Mutating a minibinder against a cyanobacterial DUF3011 protein

The target is a DUF3011 domain-containing protein from Cyanophyceae: MFRQILLSSLGLLLIYPLGSEPAAARTTRINCESQSGRTTRCPVNARWAQVRLIRTRSAATCEGNWDFQNGNIVVRNGCRGEFEVRTDDHHGNSGGGWDGNVYEEFRLPNIGRFVVDRRSYYDSGRIREFDAIVNGSRERWWANCRGGELGSGSRRIRSSREIDRVVDFVCEDRG

The starting binder has 65 residues: LEFDANAIANMSPDEAFRYMDRRDRELRQRIQYYFNDRARRRAAERALEQLREYRRQRLEALFDA

Structure prediction before any mutation:
Amino acid sequence: MFRQILLSSLGLLLIYPLGSEPAAARTTRINCESQSGRTTRCPVNARWAQVRLIRTRSAATCEGNWDFQNGNIVVRNGCRGEFEVRTDDHHGNSGGGWDGNVYEEFRLPNIGRFVVDRRSYYDSGRIREFDAIVNGSRERWWANCRGGELGSGSRRIRSSREIDRVVDFVCEDRG
Amino acid sequence: LEFDANAIANMSPDEAFRYMDRRDRELRQRIQYYFNDRARRRAAERALEQLREYRRQRLEALFDA
Repeated sequence: MFRQILLSSLGLLLIYPLGSEPAAARTTRINCESQSGRTTRCPVNARWAQVRLIRTRSAATCEGNWDFQNGNIVVRNGCRGEFEVRTDDHHGNSGGGWDGNVYEEFRLPNIGRFVVDRRSYYDSGRIREFDAIVNGSRERWWANCRGGELGSGSRRIRSSREIDRVVDFVCEDRG
Repeated sequence: LEFDANAIANMSPDEAFRYMDRRDRELRQRIQYYFNDRARRRAAERALEQLREYRRQRLEALFDA
């Protein structure tokens, strides 16, 4: 009996199960349209939705003329777009709906609700840039992971216990 | 470059960072818009990386001041 080593069919018999049920993510499509140049909000009933512009339906550009804020697609300046909205239905009892593997929520004095988006990290030198959702609005922030500073733009935020917790979290995996 | 570094150098720091943060958002939206246009998507991705590197250099200057 020769070449039963060709049980490389064992590798073929390791058919990976297809049957991991997708997490209860839902994908929908929403048109959101700025009429007569006016800013329009289109609610998506989720604060944590991943929103993507699929198609511009207007002569006016949607580039730079839309955003997702506080559970709303916001369009302006005549942008009329089709958006793909992905939500995760596993937010059922958390109230805020944040995915703890991606987002971390903080309450900061004089700033308010501050939600770090871990997927937004950009590293260069001693700096980690990231998006924070601050009171429902997505903003670009930075941490100086060597100096222990937090800021946005040219503004450095005065240190406090809460600010230091944000820096520690943002910089944790930078050593 | 999708941004004018000489013009930015002549802005106040607050103006410069507001401009660069707006461009960052615009380029991210462009990447989404051109999802199925690889050439334009890749060009926007390169422009975003260049912008972010420039913004990092400006931030380092603030730390050394």

The site is a surface of strands and loops, where target Y122, I127 and W142 lie among the charged side chains of R126, E129, D131, R138 and R140. The binder meets it with helices 2 and 3, and helix 2 also reaches target residues between R52 and D67. All structures and effects here are a model's predictions, untested by experiment. Each design is built on the best so far, called the reference, and compared with it.

The first design combines E26Q and Y33Q in helix 2 with F63H and D64E in helix 3. E26 grazes target E63 and G64, Y33 rests on target L53 and T56, F63 nestles among target R126, I127, W142 and N144, and D64 pairs with target R126. Binding drops, per the model. No reliable pose emerges, and the cause may be the loss of hydrophobic surface at position 33 or 63.

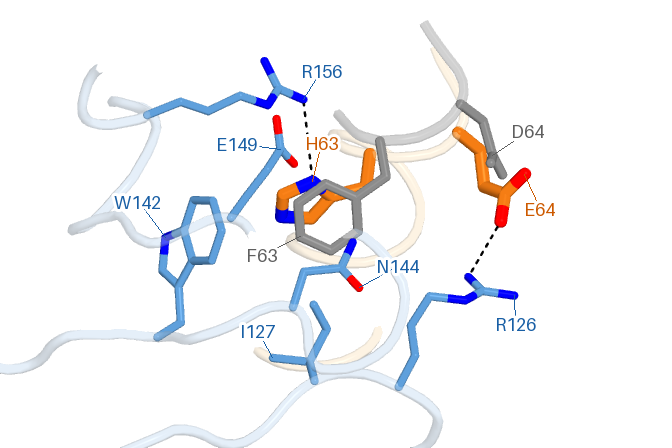
F63H and D64E near target R126, I127, W142 and N144, with old side chains gray, new ones orange and target residues blue. These views use one predicted model apiece and draw its polar contacts as dashes; the text goes by what most predictions agree on, which may be fewer bonds.

L62Q and F63E change the end of helix 3, where L62 lies against target S154 and bonds through its backbone to target R156, and F63 covers target I127 and W142. The prediction: a worse binder. Its placement is uncertain, plausibly because polar side chains make poor cover for this greasy patch.

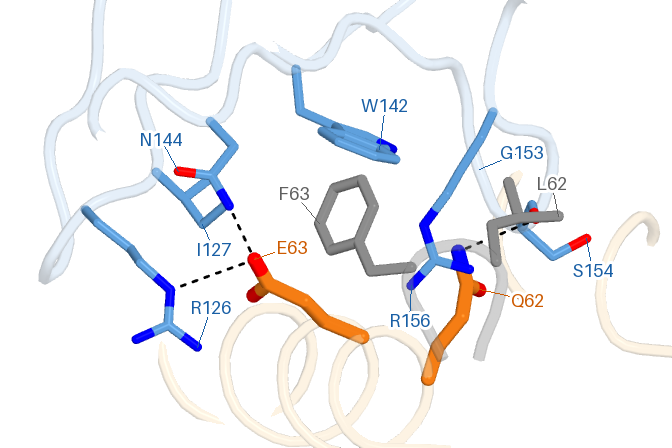
F63E and L62Q beside target I127, W142, S154 and R156.

D21E, Q29M, F35V and L59M come together. D21 leans on target R140, Q29 touches target W66 and hydrogen-bonds to the G64 backbone, loop residue F35 brushes target R52, and L59 sits on target I127 and W142. Predicted binding weakens relative to the reference. With no dependable pose, the contacts cannot say which mutation is responsible.

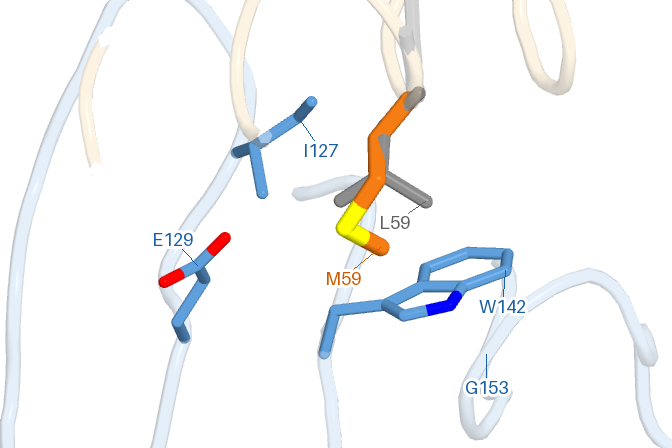
L59M, overlaid on the reference pose, near target I127, E129 and W142.

D14Y and L59M replace an aspartate that hydrogen-bonds to target S154 and the leucine on target I127 and W142. With both installed, the binder is expected to be inferior. The model cannot place it with confidence. Flexible methionine may fit less snugly than branched leucine, although L59M is not tested alone.

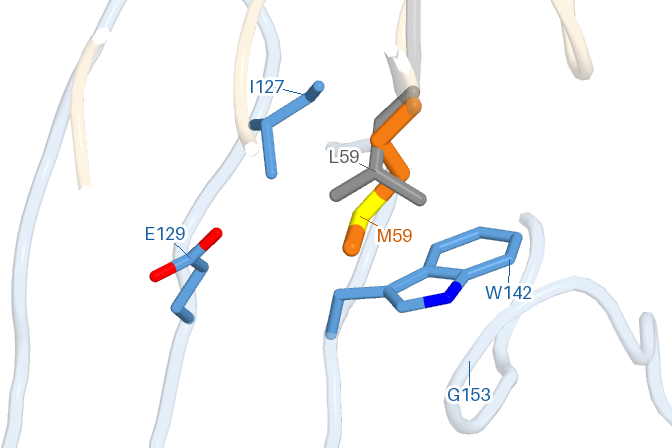
L59M laid onto the reference pose, with target I127, W142 and G153.

R55T and F63R alter helix 3, where R55 forms a salt bridge with target E129, close to target R140, and F63 occupies the target's I127 and W142 patch. The computed verdict is a loss. The pose is unresolved, but threonine cannot keep the salt bridge, and R63 would bring positive charge toward target R126.

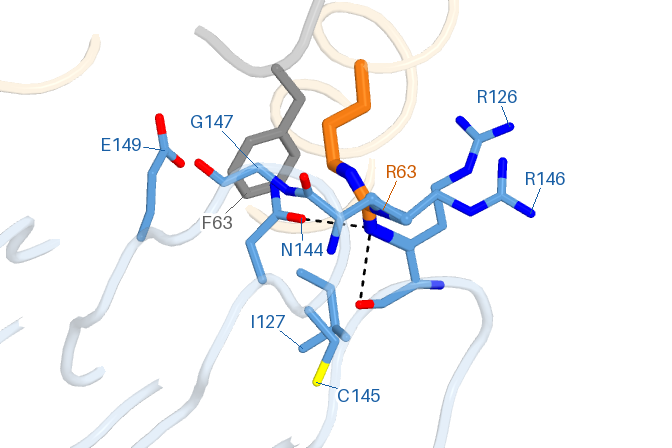
F63R among target R126, I127, N144 and E149.

D14P, D21L, Q29K and R30G all fall in helix 2. The original residues contact, respectively, target S154, R140, G64 with W66, and E63, the last through a salt bridge. Modelled binding to the target drops. No clear pose results, and since proline and glycine often destabilize helices, the binder's fold may suffer along with its contacts.

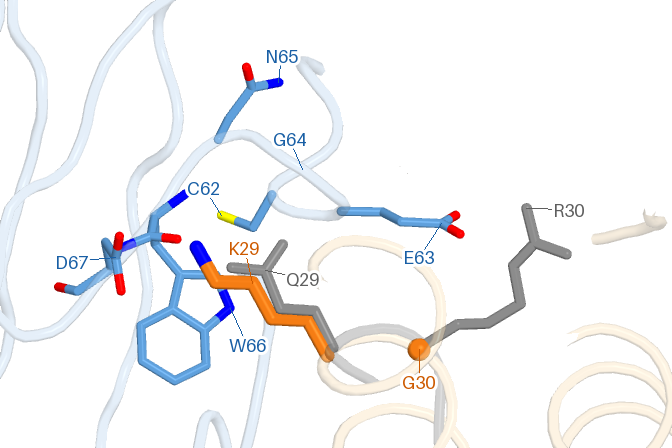
Q29K and R30G, overlaid on the reference pose, near target E63, G64 and W66.

The next design carries D14E, D21W, R52L and L62Y. D14 and L62 both meet target S154, D21 lies against target R140, and binder R52 rests on target Y122. The prediction: a worse binder. Its geometry is uncertain, though the bulky rings at 21 and 62 could crowd the interface.

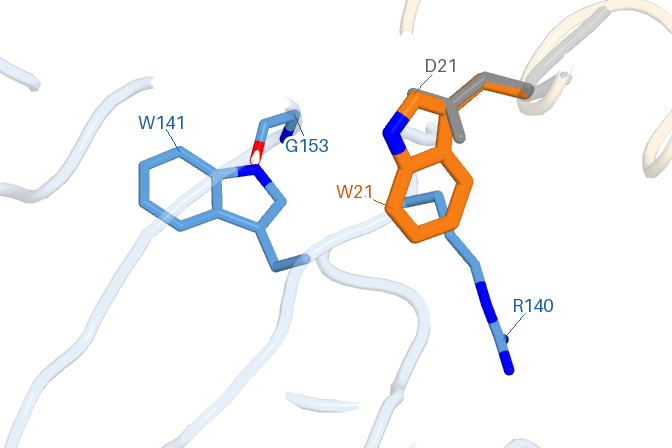
D21W on the reference pose, beside target R140, W141 and G153.

Q29D and Q32E put acids in place of two helix 2 glutamines, the first touching target G64 and W66, the second target R52. Predicted binding is about unchanged relative to the reference. The binder shifts, neither acid finds a lasting partner, and binder R30 loses its salt bridge to target E63. These contacts therefore seem dispensable, but the mutations are not kept.

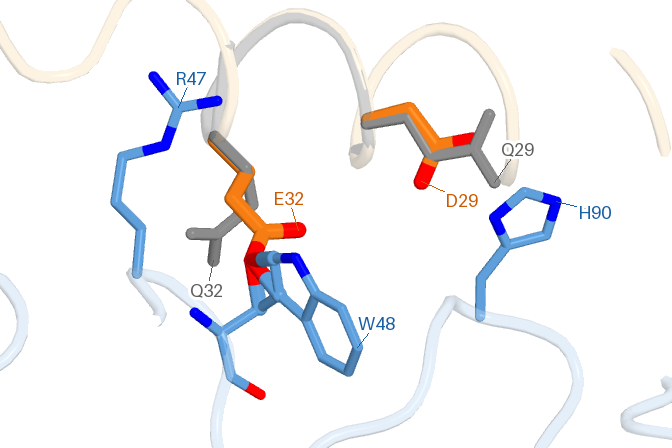
Q32E and Q29D, with the old binder laid onto the new pose, near target R47, W48 and H90.

R25P and R52P replace one arginine in each contacting helix: R25 pairs with target D67, and R52 lies on target Y122. With the prolines installed, the binder is predicted to be inferior. It finds no convincing pose, probably because proline interrupts the backbone hydrogen bonding of both helices.

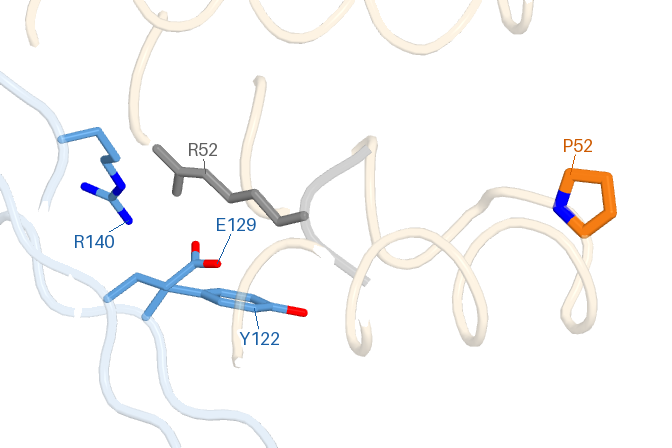
R52P, overlaid on the reference pose, near target Y122, E129 and R140.

Q32I and E49D change a glutamine resting on target R52 and a glutamate that skims target Y122. The computed verdict is roughly neutral, and the reference stays. In a shifted pose, I32 only grazes target R52, D49 has no stable partner, and binder R30 again parts from target E63. That bridge appears to contribute little.

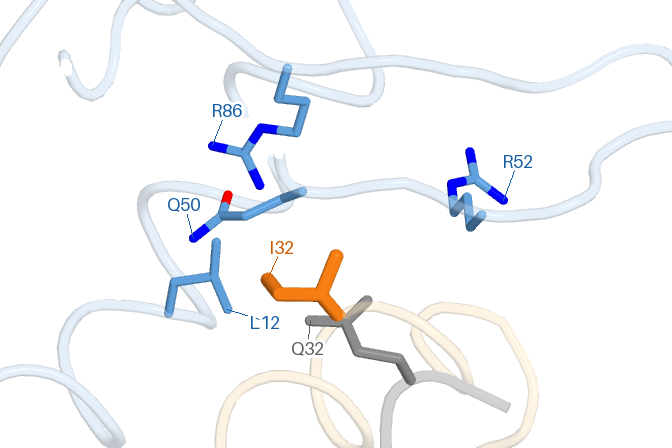
Q32I with target Q50, R52 and R86.

D21W and R55K both lie near target R140, which D21 touches directly while R55 pairs with target E129. Binding drops, according to the model. There is no trustworthy pose to inspect. Lysine preserves the charge, so its shorter reach or the tryptophan's bulk may be the problem.

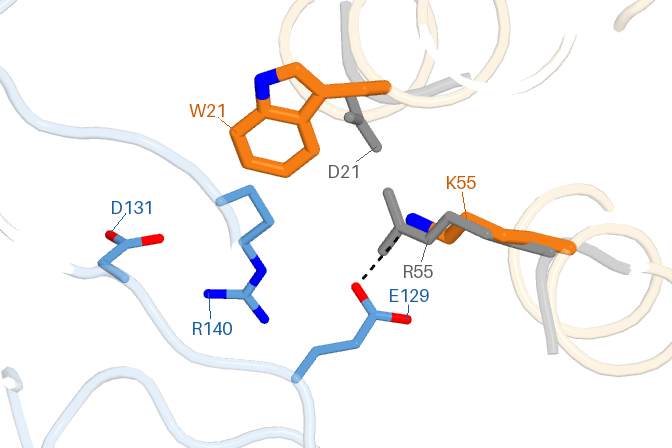
R55K and D21W around target E129, D131 and R140.

R28H, E49I, E53H and F63R span both helices. R28 forms a salt bridge with target D131, E49 and E53 lightly touch target Y122, and F63 sits beside target R126, I127 and W142. The prediction: a worse binder. Its position is poorly defined, and losing the D131 bridge or putting charge on the hydrophobic patch could each explain the result.

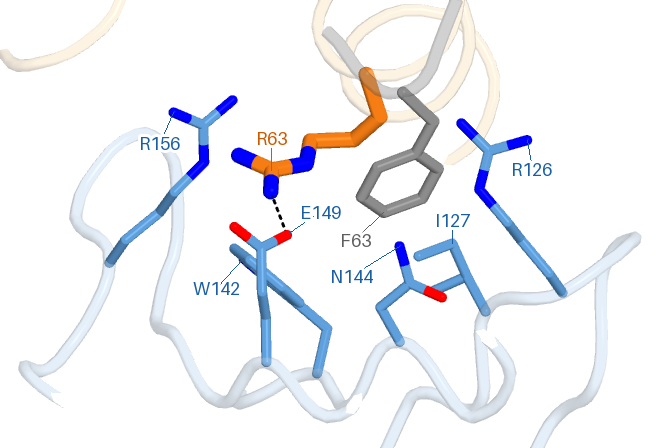
F63R near target R126, I127, W142 and N144.

F17Q, D21Q, R25Q and Q29R run along one face of helix 2. F17 covers target G153 and S154, while the others meet target R140, D67 and W66 in turn. Computed binding weakens relative to the reference. The model settles on no firm pose. Removing the F17 ring may cost packing, and R29 may be unwelcome on an arginine-rich target.

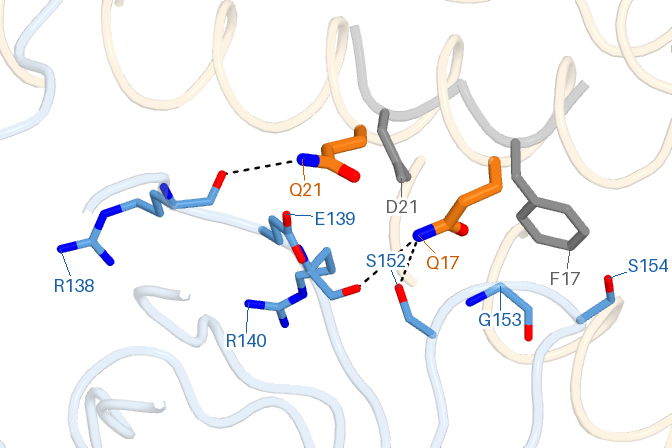
F17Q and D21Q near target R140, G153 and S154.

R25F, Q29D, A39G and R56S are made on what is still the starting sequence. R25 pairs with target D67, Q29 meets target G64 and W66, A39 has no regular partner, and R56 hydrogen-bonds to target S124. With these installed, the binder is predicted to be far superior, and it becomes the reference.

F25 now lies against target D131, R138, E139 and R140, and S56 hydrogen-bonds to target E129, while D29 and G39 make no persistent contact. Binder D24 gains a salt bridge to target R140, R55 settles against target E129, and E60 bonds to the backbone of target R126. An aromatic ring can pack well along arginine side chains, and removing two binder arginines probably eases repulsion from this basic surface. Q29D appears earlier in a neutral design, which hints at R25F or R56S, but no mutation is isolated.

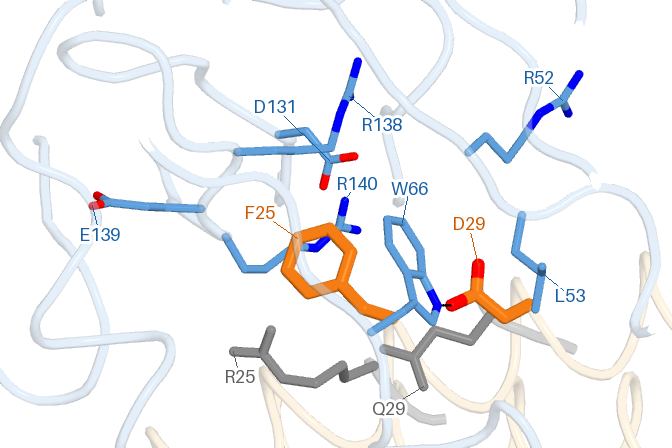
R25F and Q29D with target W66, D131, R138, E139 and R140.

M11I, D24Q, Q32L and F63T are added to this reference. Loop residue M11 has no consistent contact, D24 pairs with target R140 near target E129, Q32 brushes target R52, L53 and I54, and F63 still covers the hydrophobic patch. The computed verdict is a loss, so none is kept. The binder shifts: I11 stays unengaged, Q24 hydrogen-bonds to target R140, and L32 finds target W48. T63 bonds to target R126 and still touches target I127 and W142, but no longer N144, and binder E60 loses its salt bridge to R126. Threonine may be too small and polar for this spot.

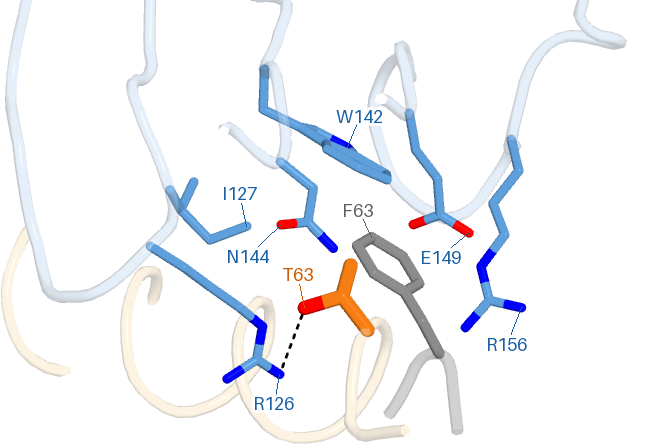
F63T beside target R126, I127, W142 and N144.

R22N and F63L replace a helix 2 arginine with no steady partner and the ring lying on target R126, I127, W142 and N144. Binding rises, per the model, and both mutations are kept. L63 retains that packing and adds a backbone hydrogen bond to target R156. Target R41 now hydrogen-bonds to binder N22, touches F25 and forms a salt bridge with D29. In exchange, D24 loses its bridge to target R140, E60 loses its bond to the target R126 backbone, and binder R18 approaches the like charge of target R38. Leucine probably preserves the nonpolar cover that the other replacements at 63 lack, while removing R22 may let target R41 come closer. Their shares cannot be separated.

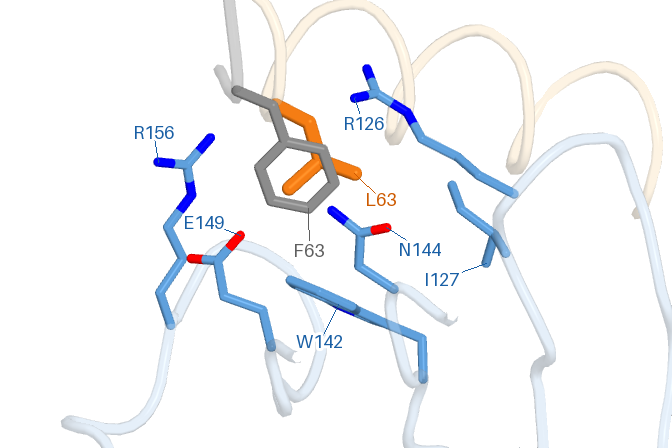
F63L among target R126, I127, W142, N144 and R156.

This design is the best overall, predicted to bind far better than the start, and carries R22N, R25F, Q29D, A39G, R56S and F63L: LEFDANAIANMSPDEAFRYMDNRDFELRDRIQYYFNDRGRRRAAERALEQLREYRSQRLEALLDA

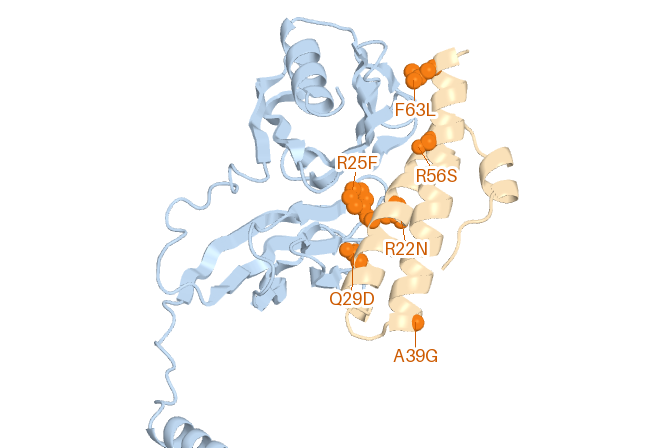
The final complex, with the target pale blue, the binder pale orange and side chains that differ from the start as orange spheres.

The predictions favor hydrophobic anchors bordered by complementary charges. On helix 3, that means leucines at 59 and 63 over target I127 and W142, with phenylalanine also workable at 63, and L62 beside target S154. On helix 2, it means F17 against target G153 and S154, and F25 among target R41, R138 and R140. Around these, binder R28 and R55 pair with target D131 and E129, binder E60 and D64 with target R126, and binder N22 and D29 with target R41. Positions 32 and 49 look more tolerant.

The predictions disfavor polar or charged residues at 63, prolines in the contacting helices, and arginines at 22, 25 and 56 facing an already basic surface. Every design that changes binder D14, D21, R52, R55, L59 or L62 also fares worse in the model, so these are sensible to keep. Because every mutation comes with others, each preference remains an inference.